# Recognition of a SpoVG family protein by an antibody Fv

An arginine in one strand of the target was held in two ways in the starting complex: its backbone formed a hydrogen bond with one antibody loop, while its side chain made a salt bridge with another. The target was a SpoVG family protein from Clostridium tyrobutyricum, and the binder was an antibody Fv.

Target sequence: MEISNIRIVKRQPVGDRPSKLLAFASVIIDGGIAIHDIRIIRGDKELFLAFPIRVRKNGTRADIVHPINTETRNLLTKAIIDKFREETNEEIASSSGVTSE

Starting design: VH: QVQLQESGPGLVKPSETLSLTCAVSGYSISDFPLVGWIRQPPGKGLEWIGSINNKRETYYNPSLKSRVTISVDTSKNQFSLKLSSVTAADTAVYYCAGRSKEEGVFSNWGQGTLVTVSS VL: QSVLTQPPSVSAAPGQKVTISCSGSSSNIGRYLVSWYQQLPGTAPKLLIYDNSIRASGIPDRFSGSKSGTSATLGITGLQTGDEADYYCGTSDDSIPLVFGGGTKLEIK

The predicted pose of the binder on its target:
């Protein structure tokens, strides 16, 4: 699986939203499928991705697109988080024991 | 701090209507995207009864749908459950709950109230 | 029976670890996000995990959640006697917005 054209949109925390959301990512898969609105989330000890979901008014929360195996999840996570770290040039929680932002 | 508290009769006769109210304090009910009711028969698991969103659209468990009514009174910061034509199978602890924007699931629960259906 | 299958009970010694499984189908766990709840004896359910793997506020990091295919797993490490409780998975299904597993009783021996 080829991951390309990674774009990061960094965000500042907002008062009515969790401060855990750091950025949004977009990628192109195999040169042919674009995925938007992948969220980069600060966990307690590491950054992780939350993939696009649809929230309906009845309270359901469904995946729109997500990795279905560990290999694919790890490839996407590494590619996107490496790009995020490169653009922020910051200490990342997983490498330094977590820094709150 | 957000608190939810169930109230209503603890004993209901068969074939009558079970009626409960959930009072919300420390938070406006309008700010929950969804509120609802879950029940638990003694010694058994959890069962979702139904929910109502902040546009007053209702969603009910298909197994209960014909007997359930959920409504909101925003002026009292309360929501309610009516379950008609009850039988002994409706004996349970009844919980009210609210879905926060942050967690996206029922993160705020009342303490629960036991309702017994008996003659 | 619930459409989400959990083992009726699990047990372990203090300090050890356990996993609690929740097996569903493509119409529920395979499509929708999973949450986990702890119910201590005589109390209301308490949210532990939402969105498959995110801990609720105030939940220690020895609780973890994951999802693979049509199954979800709650992991608990460093078991304490206060962890003795019933544990429920919850998710949406195509036919019903919220369904819970049958529950798993965790015994600390």

All structures and outcomes below were predicted by a structural model, and however plausible, none was verified by measurement. Residues are numbered sequentially along each chain, without an antibody numbering scheme, and the target arginine above is Arg61. Each variant was made from the best design up to that point, called the reference, and compared with it.

## 1. Heavy-chain R99Q

Heavy-chain Arg99, in CDR-H3, rested against target Gly59. Its mutation to glutamine left predicted affinity about the same, and the starting design remained the reference. The shorter, neutral side chain only grazed Gly59, which suggested that the original contact brought little net benefit.

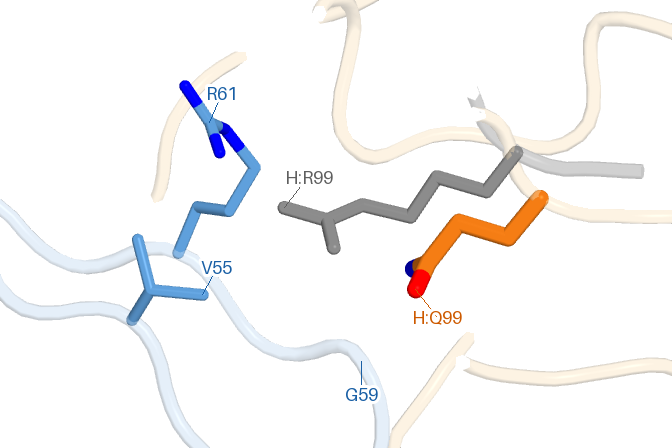
Heavy-chain R99Q, with the old side chain in gray, the new one in orange, and target Val55, Gly59 and Arg61 in blue. In every panel, a dashed line is a polar contact in that particular model; the text goes by what most predictions agree on, which may be fewer bonds.

## 2. Light-chain L33I

Light-chain Leu33, in CDR-L1, lay against target Ile53 and Arg61 and shared a backbone hydrogen bond with the latter. With isoleucine in its place, predicted affinity fell, and the mutation was dropped. The variant could not be placed reliably on the target. Isoleucine branches closer to the main chain than leucine and may have disturbed the backbone pairing.

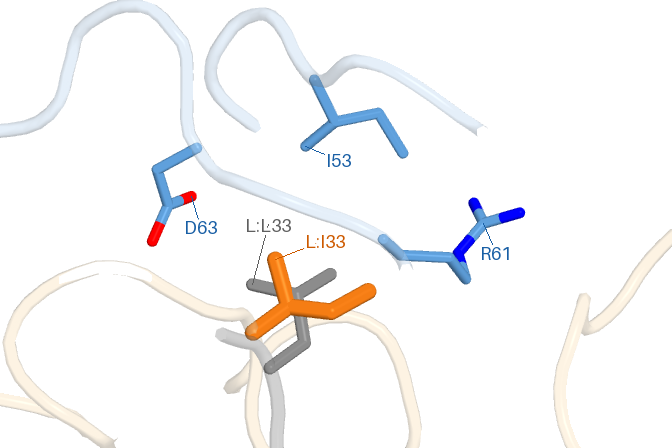
Light-chain L33I with target Ile53, Arg61 and Asp63.

## 3. Heavy-chain K55D

Heavy-chain Lys55, in CDR-H2, touched target Lys57, bringing two positive charges together. The aspartate variant was expected to be a stronger binder and became the reference. Its new carboxylate formed a salt bridge with Lys57, so the gain probably came from turning a repulsion into an attraction.

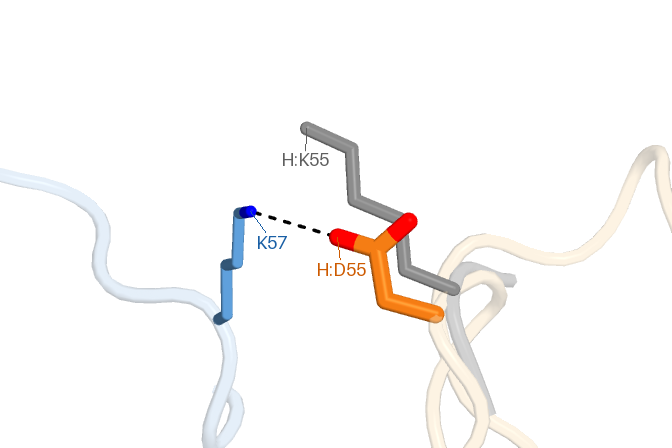
Heavy-chain K55D beside target Lys57.

## 4. Heavy-chain N53Y with light-chain Y32A and L33Y

Three residues changed together. Heavy-chain Asn53, in CDR-H2, had only brushed target Lys57. In CDR-L1, light-chain Tyr32 had covered target Thr60 and Ala62, while its neighbour Leu33 had engaged target Ile53 and Arg61.

The variant was far inferior by the score and was discarded. No dependable binding geometry emerged. Removing one ring while inserting two others may have spoiled the fit, but no single mutation could be blamed.

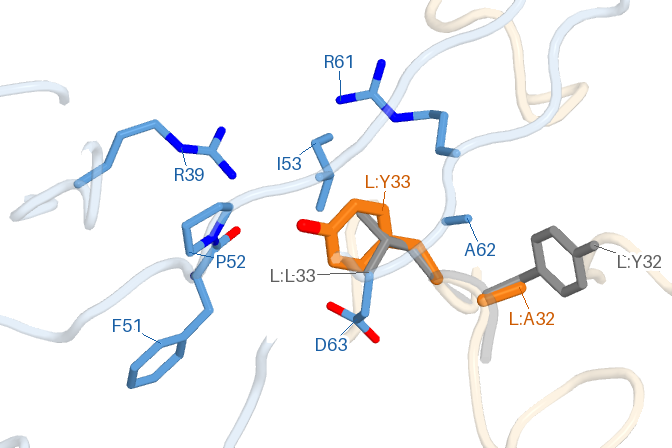
Light-chain L33Y and Y32A, overlaid on the earlier design's pose, with target Arg39, Phe51, Pro52, Ile53, Arg61, Ala62 and Asp63.

## 5. Light-chain L33N

Asparagine, similar in size but polar, replaced the light-chain leucine that contacted target Ile53 and Arg61. Predicted affinity fell sharply, and the reference stood. The modelled complex was too uncertain to show new contacts. In these surroundings, the amide may have given up hydrophobic packing without finding a compensating partner.

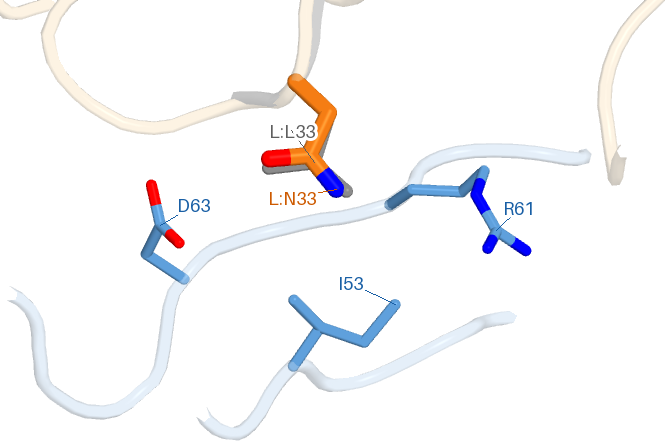
Light-chain L33N, superimposed on the earlier design's pose, near target Ile53, Arg61 and Asp63.

## 6. Light-chain L33P

Light-chain Leu33, with its main-chain link to target Arg61, was next mutated to proline. This variant was expected to be a much weaker binder and was not kept. Its position on the target was unresolved. Proline lacks a backbone NH and restricts loop shape, either of which could have broken that link.

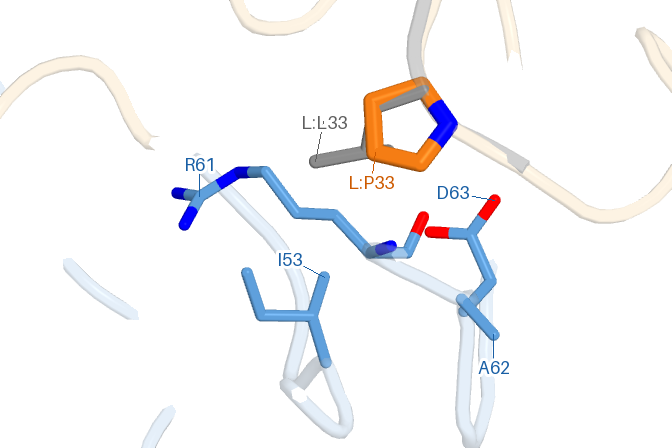
Light-chain L33P, placed on the earlier design's pose, with target Ile53, Arg61, Ala62 and Asp63.

## 7. Light-chain S53I

Light-chain Ser53, in CDR-L2, scarcely reached target Phe48. The isoleucine variant was about level with the reference by the score and was not adopted. The larger side chain did settle against the Phe48 ring, but this hydrophobic contact alone apparently added little.

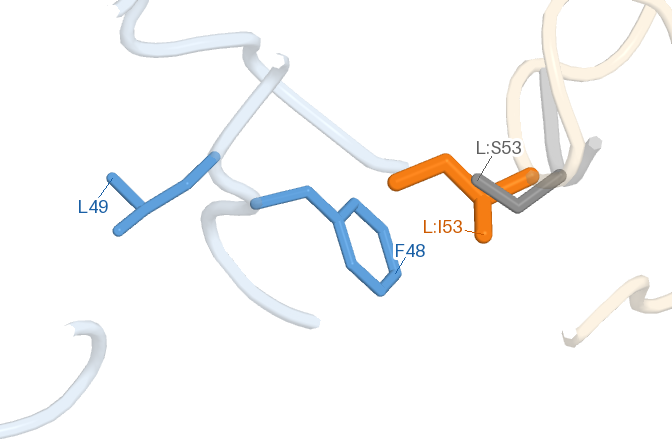
Light-chain S53I with target Phe48 and Leu49.

## 8. Light-chain L33N, S53I and R55G

This variant combined L33N, at the contact with target Ile53 and Arg61, and S53I, near target Phe48, with R55G in CDR-L2. Light-chain Arg55 had packed and formed a salt bridge with target Asp44, and its backbone had hydrogen-bonded to target Lys20. Predicted affinity rose, and all three mutations entered the reference.

The Fv shifted on the target. Light-chain Asn33 kept the backbone pairing with target Arg61, lay against Arg61 and Ala62, and hydrogen-bonded to Asp63. Light-chain Ile53 reached both Phe48 and Ala50 of the target, while light-chain Gly55 made only a glancing contact with Lys20.

Elsewhere, heavy-chain Leu34 met target Gly59, and heavy-chain Glu102 gained a salt bridge to target Arg11 and a hydrogen bond to Ser19. Light-chain Arg31 lost its backbone bond to target Asp63, and light-chain Tyr32 and Ile54 drew away from target Ala62 and Phe48, respectively.

Alone, L33N had been very damaging and S53I neutral. Removing the long arginine may have allowed a new orientation that suited both, but R55G was never tested separately, so the gain belonged to the combination.

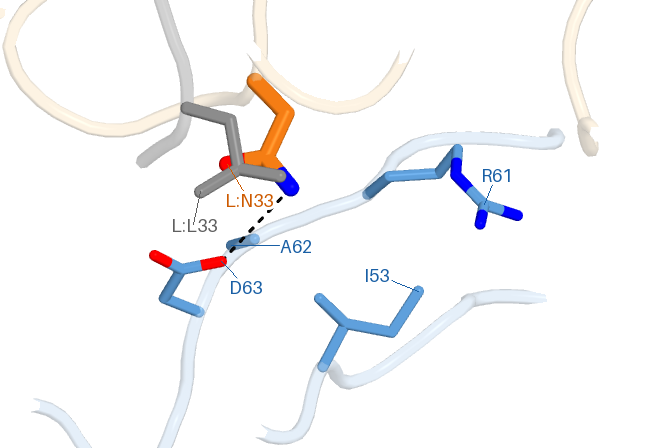
Light-chain L33N among target Ile53, Arg61, Ala62 and Asp63.

## 9. Light-chain A56P

Light-chain Ala56, in CDR-L2, made marginal contact with target Lys20. The proline variant was inferior by the score and was set aside. The local contact stayed marginal, but light-chain Asp61 came near the like-charged target Asp44, and heavy-chain Leu34 lost its packing with target Asn58 and Gly59. A stiffer loop may have altered the seating of the whole Fv.

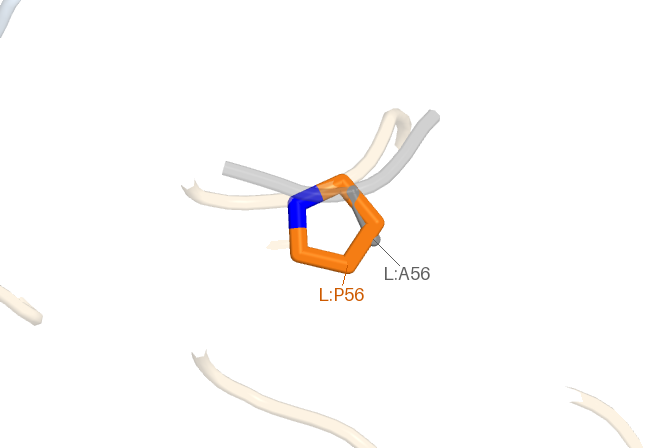
Light-chain A56P, with no target residue near enough to be drawn.

## 10. Heavy-chain R99Q

In the current reference, heavy-chain Arg99 both touched target Gly59 and hydrogen-bonded to its backbone. On mutation to glutamine, predicted affinity rose, and the variant became the reference.

Gln99 hardly contacted Gly59, and heavy-chain Leu34 also withdrew from that residue, so the contacts did not explain the gain. Shedding a positive charge near a basic target surface may have mattered more in the shifted orientation than in variant 1.

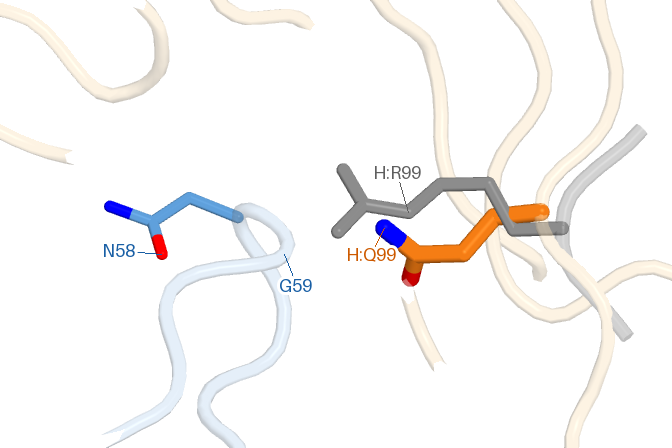
Heavy-chain R99Q with target Asn58 and Gly59.

## 11. Heavy-chain Q99H

Histidine replaced heavy-chain Gln99, which lay just within reach of target Gly59. The result was expected to be a weaker binder, so glutamine stayed. The ring restored packing against Gly59. Together with the arginine variants, this suggested that closer contact from this position offered no advantage in itself.

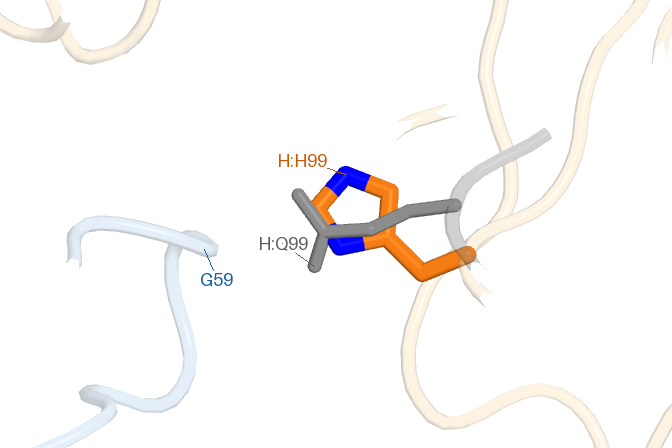
Heavy-chain Q99H beside target Gly59.

## 12. Heavy-chain E103Q

Heavy-chain Glu103, in CDR-H3, only skimmed target Arg61. When glutamine removed its charge, predicted affinity fell, and glutamate was retained. The glutamine was similarly peripheral, while light-chain Asn33 lost a hydrogen bond to the backbone of target Asp63. The carboxylate may have been attracting nearby target arginines even without a direct salt bridge.

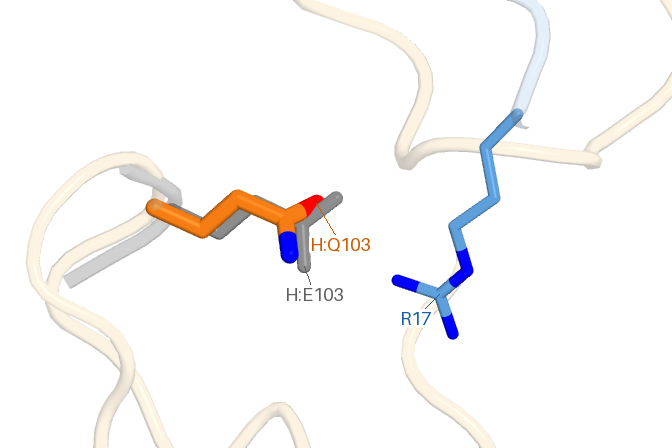
Heavy-chain E103Q near target Arg17.

## 13. Light-chain D51E

Light-chain Asp51, in CDR-L2, formed salt bridges with target Arg39 and Arg61 and leaned on target Ile53. Lengthening it to glutamate gave a variant far inferior by the score, which was rejected.

Glu51 kept all those contacts, and light-chain Tyr32 regained target Ala62. However, heavy-chain Asn53 lost a hydrogen bond to the backbone of target Lys57, heavy-chain Glu102 lost its bridge to target Arg11, and light-chain Asn33 parted from Ala62. Accommodating one extra methylene probably displaced other parts of the interface.

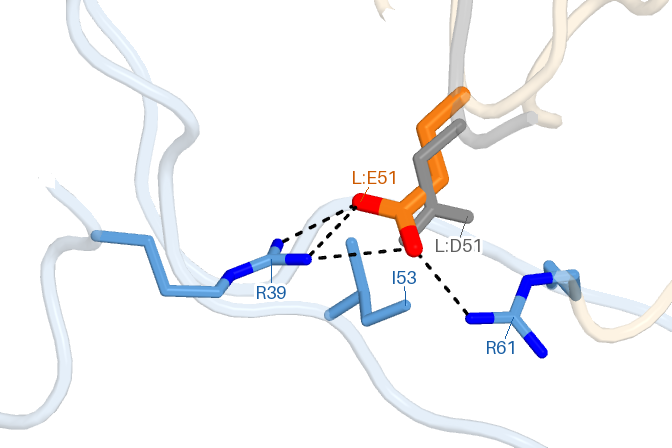
Light-chain D51E with target Arg39, Ile53 and Arg61.

## 14. Light-chain G55E

Light-chain Gly55, in faint contact with target Lys20, was mutated to glutamate. Predicted affinity fell steeply, and glycine remained. The new side chain packed and formed a salt bridge with Lys20, but also approached the negative target Asp44. In the light-chain framework, Ile59 lost its backbone hydrogen bond to Lys20, and Asp61 its bridge to target Arg42. These costs apparently outweighed the new ion pair.

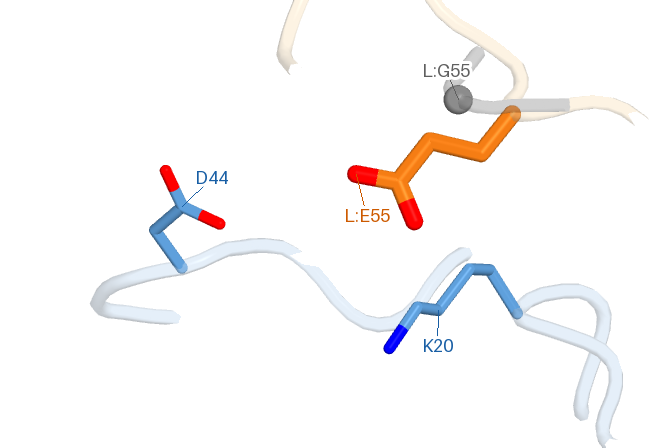
Light-chain G55E with target Lys20 and Asp44.

## 15. Light-chain S92Y

Light-chain Ser92, in CDR-L3, sat against target Thr60. Tyrosine left predicted affinity essentially unchanged and was not carried forward. It spread across target Gly59, Thr60 and Arg61 and hydrogen-bonded to the Gly59 backbone. The backbone of heavy-chain Lys101 also gained a bond to Arg61, but light-chain Pro97 lost contact with target Asn58. The gains and the cost of fitting the ring may have cancelled.

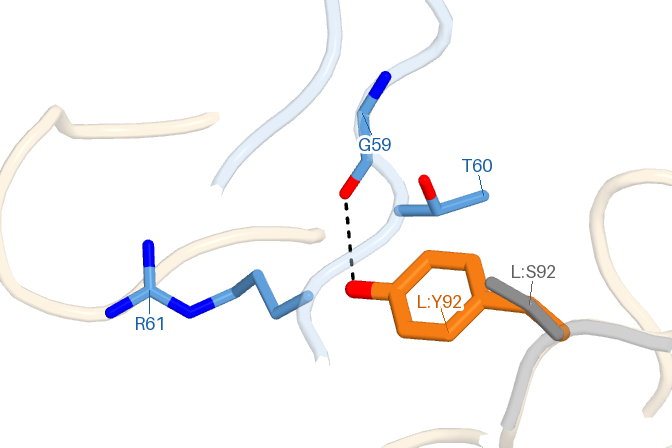
Light-chain S92Y alongside target Gly59, Thr60 and Arg61.

## 16. Light-chain S57G

Light-chain Ser57, in CDR-L2, hydrogen-bonded to the backbone of target Pro18. The glycine variant was superior by the score and became the reference.

Gly57 only brushed target Arg17, Pro18 and Ser19, but heavy-chain Glu103 gained a salt bridge with Arg17. Releasing the serine's hold may have let this target loop settle more favorably. Light-chain Asn33 lost its bond to the backbone of target Asp63, as in variant 12, so that loss alone seemed not to decide either outcome.

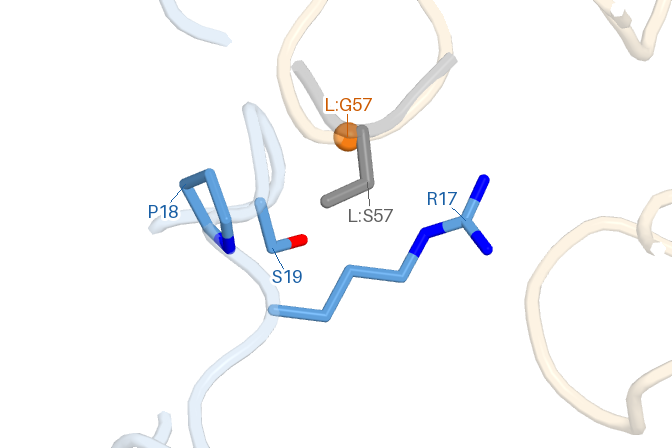
Light-chain S57G with target Arg17, Pro18 and Ser19.

## The resulting design

Variant 16 was the best overall and was expected to be a much stronger binder than the starting design. It carried heavy-chain K55D and R99Q with light-chain L33N, S53I, R55G and S57G.

Final design: VH: QVQLQESGPGLVKPSETLSLTCAVSGYSISDFPLVGWIRQPPGKGLEWIGSINNDRETYYNPSLKSRVTISVDTSKNQFSLKLSSVTAADTAVYYCAGQSKEEGVFSNWGQGTLVTVSS VL: QSVLTQPPSVSAAPGQKVTISCSGSSSNIGRYNVSWYQQLPGTAPKLLIYDNIIGAGGIPDRFSGSKSGTSATLGITGLQTGDEADYYCGTSDDSIPLVFGGGTKLEIK

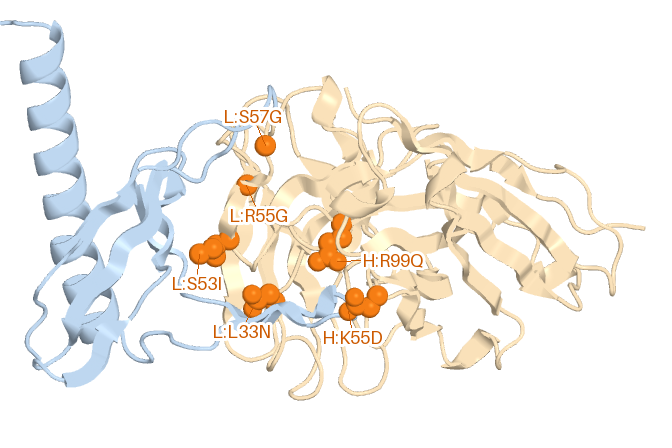
The whole final complex, with the target in pale blue, the binder in pale orange, and side chains that differ from the start as orange spheres.

## What this target asked of a binder

The predictions favored well-placed acidic side chains against the target's basic residues: heavy-chain Asp55 opposite Lys57, heavy-chain Glu102 and Glu103 opposite Arg11 and Arg17, and the short light-chain Asp51 bridging Arg39 and Arg61. In the final orientation, neutral glutamine suited heavy-chain position 99 better than arginine or histidine.

They also favored backbone pairing between light-chain position 33 and target Arg61. Leucine served in the original orientation, whereas asparagine succeeded only together with light-chain Ile53, against target Phe48 and Ala50, and light-chain Gly55. Glycine was preferred at light-chain position 57 as well.

The predictions argued against lysine facing target Lys57, loss of the charge at heavy-chain 103, glutamate at light-chain 51 or 55, isoleucine or proline at light-chain 33, and proline at light-chain 56. Added contact alone was no assurance of higher predicted affinity, especially when it cost interactions elsewhere.